# Side-chain swaps in a minibinder against a Streptomyces acyl carrier protein

The target is an acyl carrier protein from Streptomyces.

Target sequence: MVEKSADVLTPGPDGSAITPRAQPGPAAAAVERELAAVLADVVHTEHVPPDSHFFTDLGANSLVMAQFCARVRKRADLPSVSMKDIYRHPTIRDLAAALADASPAGTAT

Starting minibinder sequence: SSNSEAKIIDKLIDTLEERIVRLVDIYEKLEEKADDEDSEIKREIIREIKRMIDINDKLLEKLIEKSEEANN

Every structure and binding effect described here is computed, and none is measured.

## 1. Glu61 to Ile

Glu61, on the binder's second helix, rests against the target's Tyr87. Swapping it for Ile is predicted to be helpful, and this design becomes the incumbent. Ile61 meets the same tyrosine, and a hydrocarbon side chain probably suits the aromatic ring better than a charged one. The gain comes despite the loss of a salt bridge between binder Glu28 and target Lys74.

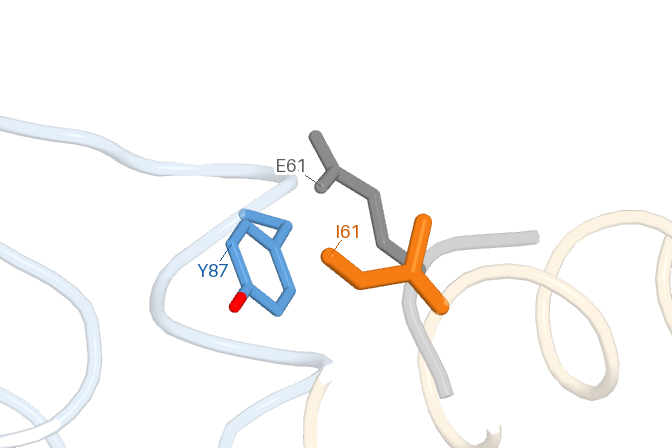
Glu61 to Ile beside target Tyr87, with the old side chain in gray, the new one in orange and the target in blue. Only one of the repeated predictions is pictured each time, with dashes for its possible hydrogen bonds; the discussion ignores those that don't recur across predictions.

## 2. Tyr27 to Phe, Lys50 to Arg, Glu68 to Arg

Tyr27, on the first helix, touches the target's Leu63 and Gln67. On the second, Lys50 also touches that leucine, and Glu68 pairs with target Arg88. The design comes out behind in the prediction. Phe27 and Arg50 still reach the leucine, but Phe27 loses Gln67 and Arg68 only grazes Arg88. Trading a salt bridge for like charges is a plausible cause, though the swaps are not tested separately.

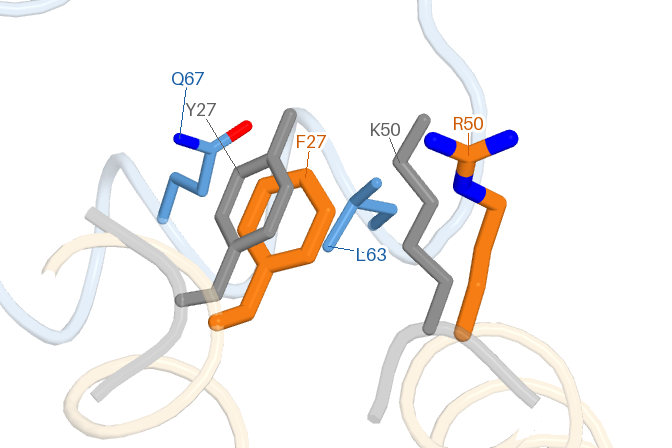
Tyr27 to Phe and Lys50 to Arg, with target Leu63 and Gln67.

## 3. Glu17 to Gln, Asp57 to Glu, Ile61 to Leu

Glu17, on the first helix, lies against Ser82 in a target loop. On the second, Asp57 touches target Ser62 and hydrogen-bonds to Tyr87, the ring that binder Ile61 also meets. These swaps are expected to reduce affinity. Gln17 and Leu61 keep their partners, while Glu57 hydrogen-bonds to Ser62 instead of Tyr87, and binder Ile53 leaves target Leu63. The longer acid may unsettle the local fit.

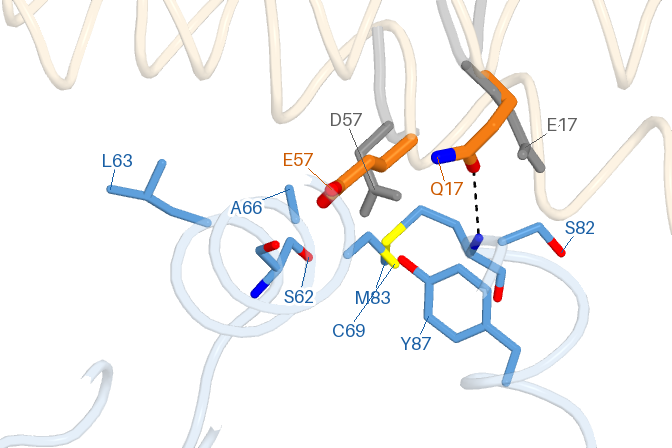
Glu17 to Gln and Asp57 to Glu, with target residues including Ser62, Ser82 and Tyr87.

## 4. Glu17 to Met, Val21 to Trp, Lys50 to Phe

In the incumbent, Glu17 touches target Ser82, Val21 sits one turn along against target Ala70 and Arg73, and Lys50 meets target Leu63. The result is a large predicted loss. The binder cannot be placed reliably, so its new contacts are unknown. Tryptophan may be too bulky for the space that valine occupies.

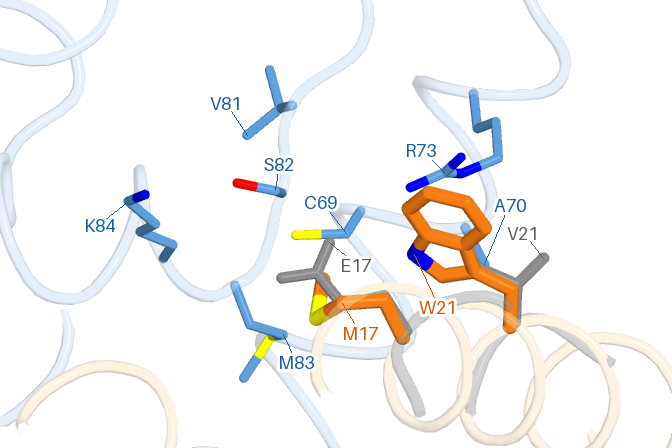
Glu17 to Met and Val21 to Trp, laid onto the incumbent's pose near target Ala70, Arg73 and Ser82.

## 5. Val24 to Ile

Val24, on the first helix, nestles among the target's Ala66, Gln67 and Ala70. Adding just one carbon is predicted to be very harmful, and no dependable binding arrangement emerges. Alanines let helices approach each other closely, so the likely explanation is that valine already fills the available room.

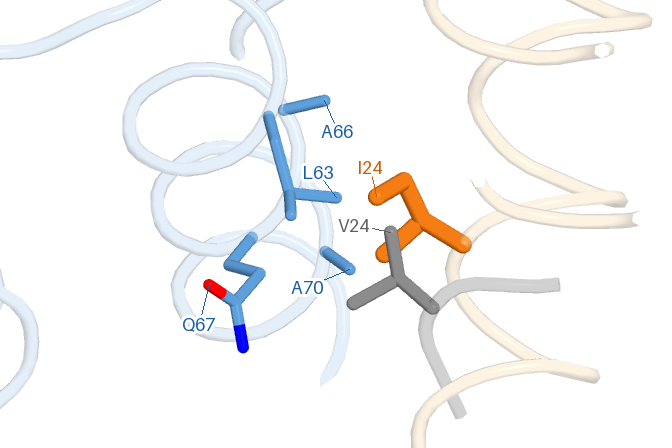
Val24 to Ile, with target Leu63, Ala66, Gln67 and Ala70.

## 6. Tyr27 to His

The ring of binder Tyr27 lies across the target's Leu63 and Gln67. With histidine there, the design falls behind the incumbent in the prediction. His27 makes only glancing contact with Gln67, while binder Glu28 exchanges its hydrogen bond to Gln67 for a salt bridge with target Lys74. The smaller, more polar ring seems to cover this surface less well.

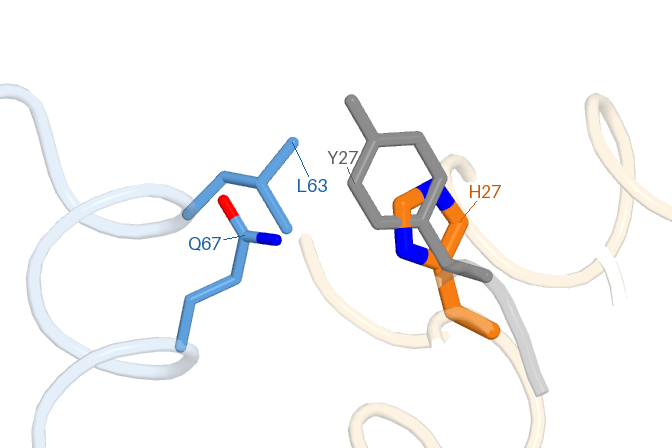
Tyr27 to His, with target Leu63 and Gln67.

## 7. Tyr27 to His, Ile46 to Ala, Asp57 to Trp

Tyr27 touches target Leu63 and Gln67, Ile46 on the second helix has no lasting target contact, and Asp57 meets target Ser62 and hydrogen-bonds to Tyr87. Together the swaps are expected to enhance affinity greatly, and all three pass into the new incumbent.

Trp57 spreads across the target's Phe55, Ser62, Met65, Ala66 and Met83. His27 touches target Leu63, and Ala46 stays out of contact. Elsewhere, binder Ile20 reaches Met83, binder Asp54 hydrogen-bonds to Ser62, and binder Ile64 meets Tyr87. Covering a largely hydrophobic patch with an indole ring is the most plausible source of the gain, especially as His27 alone is unfavorable, but no design isolates the tryptophan.

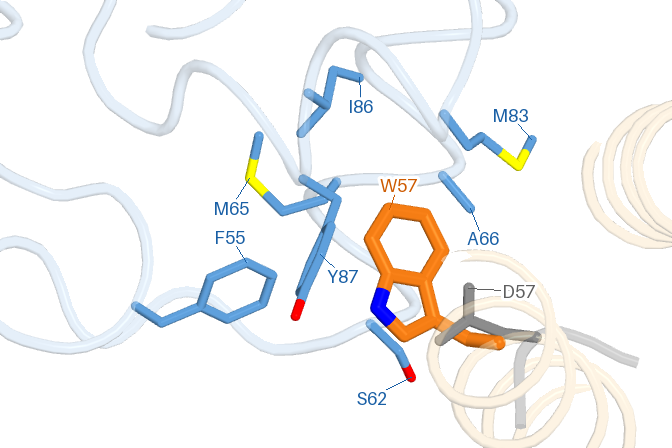
Asp57 to Trp, with target residues including Phe55, Ser62, Met65, Ala66 and Met83.

## 8. Glu17 to Arg, Val24 to Thr, Glu28 to Asp

Binder Glu17 now forms a salt bridge with target Arg73, touches Ser82 and Met83, and hydrogen-bonds to the backbone of Met83 and Lys84. Along the same binder helix, Val24 meets target Ala66, Gln67 and Ala70, and Glu28 pairs with target Arg71. The prediction puts this design far behind. Arg17 holds no stable contact, Thr24 loses Ala70, and Asp28 hydrogen-bonds to Gln67 in place of the salt bridge. Losing both charge pairs and the backbone bonds probably explains much of the decline.

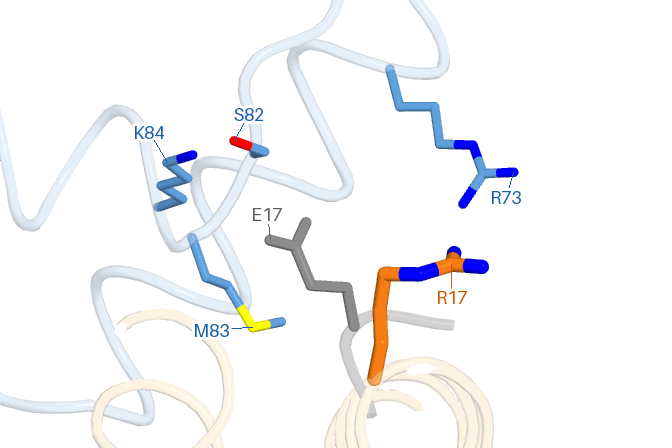
Glu17 to Arg, with target Arg73, Ser82, Met83 and Lys84.

## 9. Glu17 to Lys, Asp54 to Arg, Glu65 to Leu

Glu17 holds the target's Arg73 and the backbone of Met83 and Lys84. On the second helix, Asp54 and Glu65 hydrogen-bond to target Ser62 and Tyr87, respectively. Replacing these acids is expected to reduce affinity sharply. The modelled complex is too uncertain to read, but lysine cannot accept hydrogen bonds as glutamate does, and Arg73 would probably repel it.

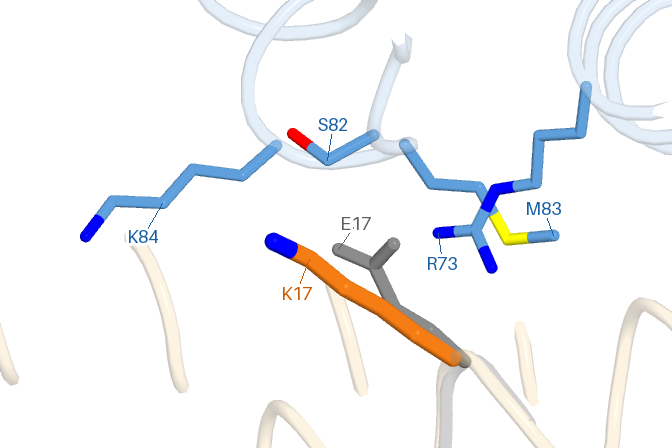
Glu17 to Lys, laid onto the incumbent's pose beside target Arg73, Ser82, Met83 and Lys84.

## 10. Leu63 to Lys

The binder's own Leu63, on the second helix, makes no sustained contact with the target. Its swap to Lys brings a large predicted loss and leaves the binder without a trustworthy placement. Interface contacts do not explain this. The leucine may help hold the binder's helices together, a role that a charged side chain would fill poorly.

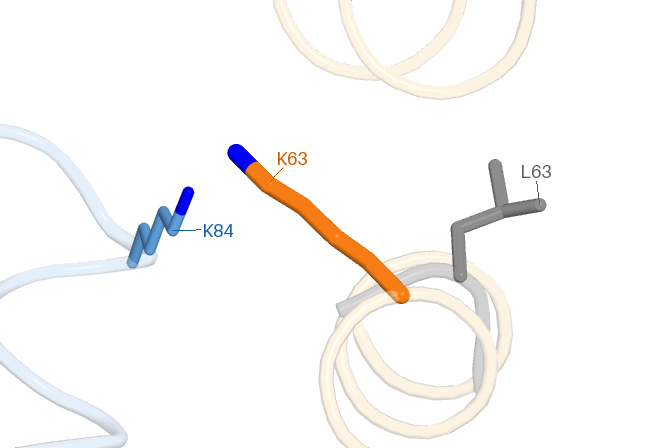
Binder Leu63 to Lys, laid onto the incumbent's pose, with target Lys84.

## 11. Asp10 to Gln, Ile20 to Trp, Ile64 to Asp

On the first helix, Asp10 brushes target Lys84 and Ile20 touches target Met83. On the second, Ile64 lies against target Lys84 and Tyr87. The combination is predicted to be harmful. Gln10 and Trp20 keep the same partners, and Asp64 keeps Tyr87 but trades Lys84 for a salt bridge with target Arg88. Binder Trp57 shifts from target Met65 toward Ile86 and Tyr87, while binder Glu17 and Asp54 lose their links to Arg73 and Ser62. These disturbances may outweigh the new contacts.

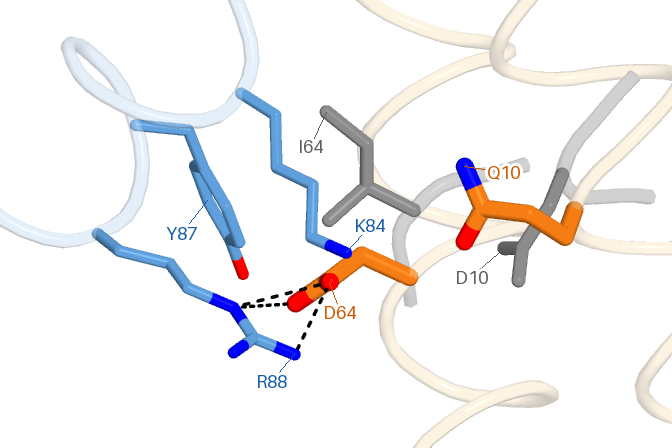
Ile64 to Asp and Asp10 to Gln, with target Lys84, Tyr87 and Arg88.

## 12. Glu28 to Arg, Trp57 to Tyr, Ile61 to Met

Glu28 pairs with target Arg71, Trp57 covers the hydrophobic patch, and Ile61 touches target Tyr87. This design comes out far behind in the prediction. Arg28 forfeits the salt bridge and sits near the similarly charged target Lys74. Tyr57 misses the target's Phe55 and Ala66, although Met61 adds contact with Met83. Repulsion and poorer coverage of the patch could both contribute.

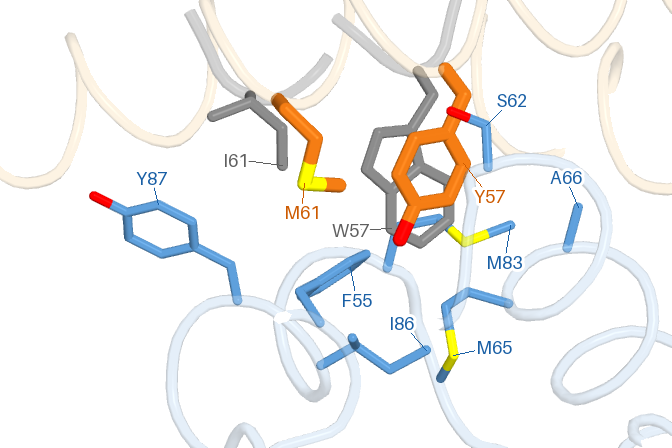
Trp57 to Tyr and Ile61 to Met, with target residues including Phe55, Met65, Met83 and Tyr87.

## 13. Val24 to Thr, Ile53 to Phe, Glu65 to Tyr

Val24 fits against target Ala66, Gln67 and Ala70, Ile53 on the second helix touches target Leu63, and Glu65 hydrogen-bonds to target Tyr87. A steep predicted loss follows, with no reliable model of the complex. Threonine resembles valine in size, but its hydroxyl may be unwelcome between alanines. Either new aromatic ring could also crowd the interface.

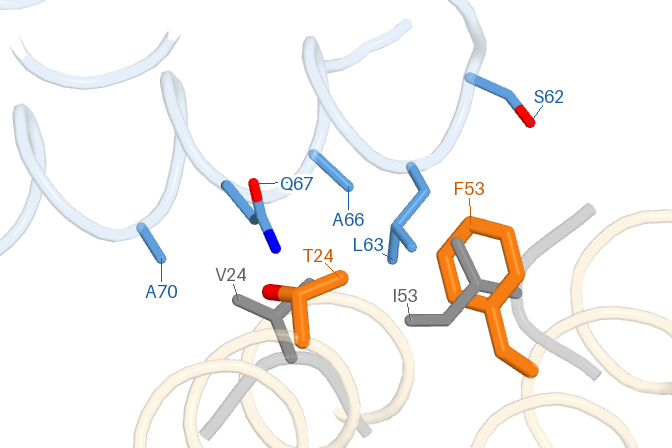
Val24 to Thr and Ile53 to Phe, with target Ser62, Leu63, Ala66, Gln67 and Ala70.

## 14. Asp25 to Asn, Asp36 to Arg, Asn71 to Arg

Asp25, on the first helix, forms a salt bridge with target Lys74. Neither Asp36, farther along that helix, nor Asn71, near the binder's C-terminus, consistently touches the target. The design comes out ahead in the prediction and becomes the incumbent, with all three swaps retained.

The contacts offer little explanation. Asn25 hardly reaches Lys74, and the binder's new Arg71 lies near target Lys84, another positive charge. Binder Glu68 does gain packing against target Arg88, but the benefit cannot be assigned to any one swap.

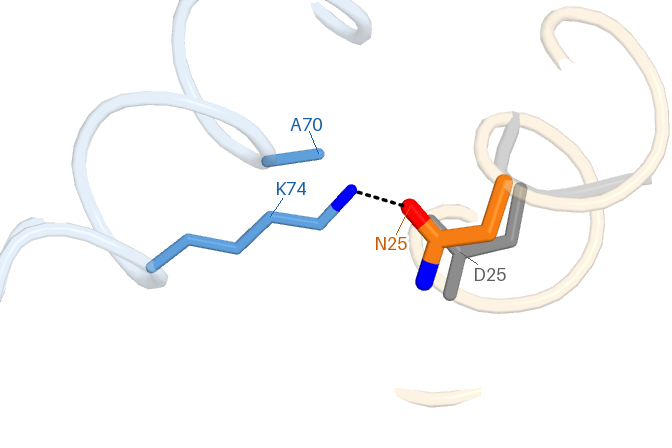
Asp25 to Asn, with target Ala70 and Lys74.

## 15. Val24 to Leu, Glu28 to Asp, Ile64 to Arg

In this incumbent, Val24 touches target Ala66 and Gln67, Glu28 pairs with target Arg71, and Ile64 rests on target Lys84 and Tyr87. The swaps are predicted to be severely harmful, and the binder's position becomes uncertain. Leucine may overfill the space at 24, as isoleucine appears to. The shorter acid at 28 and a positive charge near Lys84 may add to the cost.

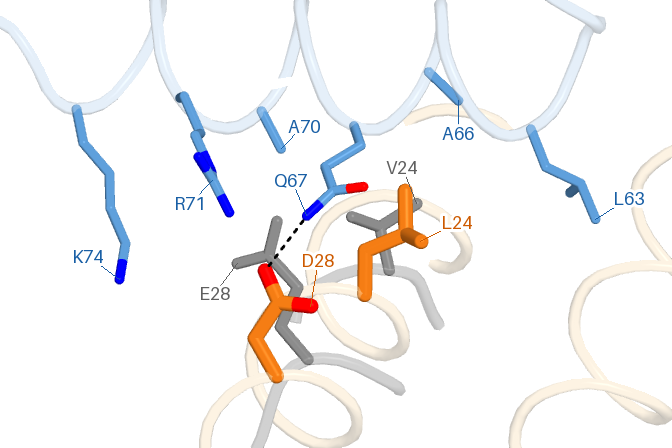
Val24 to Leu and Glu28 to Asp, with target residues including Ala66, Gln67, Ala70 and Arg71.

## 16. Glu17 to Asp, Trp57 to Phe, Glu68 to Asp

Glu17 engages target Arg73 and the stretch from Ser82 to Lys84, Trp57 covers the hydrophobic patch, and Glu68 pairs with target Arg88. The swaps are predicted to be harmless but bring no clear gain, so the incumbent stays. Both shorter acids keep their salt bridges, and Asp17 still bonds to the Met83 backbone, though not to that of Lys84. Phe57 touches target Phe55, Ser62 and Met83, and binder Ile13 gains contact with Lys84. Preserving the charges and a nonpolar ring appears sufficient in this combination.

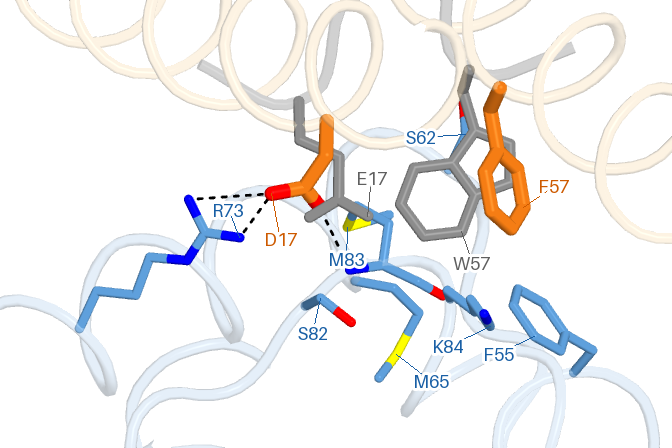
Glu17 to Asp and Trp57 to Phe, with target residues including Phe55, Ser62, Arg73 and Met83.

## The best design and what the target favors

Design 14 is the best overall and comes out far ahead of the start in the prediction. It carries Asp25 to Asn, Tyr27 to His, Asp36 to Arg, Ile46 to Ala, Asp57 to Trp, Glu61 to Ile and Asn71 to Arg.

Its sequence: SSNSEAKIIDKLIDTLEERIVRLVNIHEKLEEKADREDSEIKREIAREIKRMIDINWKLLIKLIEKSEEARN

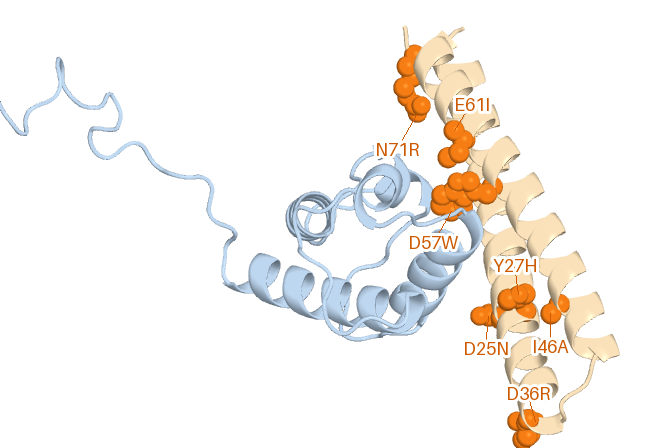
The whole final complex, with the target in pale blue, the binder in pale orange and the side chains that differ from the start as orange spheres.

The predictions favor a hydrophobic center with a large aromatic at binder position 57, facing the target's Phe55, Met65 and Met83. Trp is present in the best design, and Phe is tolerated in one combination. Around it, binder Ile20 and Leu60 meet target Met83, Ile61 and Ile64 meet target Tyr87, and Ile53 meets target Leu63. Position 24 appears to need a small nonpolar side chain, since every design that replaces its valine falls far behind, although only Ile is tested alone.

Around that center, the predictions favor acids at binder positions 17, 28 and 68, opposite the target's Arg73, Arg71 and Arg88, with the acid at 17 also bonding to the target backbone. Binder Asp54 and Glu65 add hydrogen bonds, whereas the salt bridge to target Lys74 appears dispensable. The predictions argue against combinations that put positive charges at 17, 28 or 68, against extra bulk at 24, and against lysine in place of the binder's Leu63, which matters even without a steady hold on the target.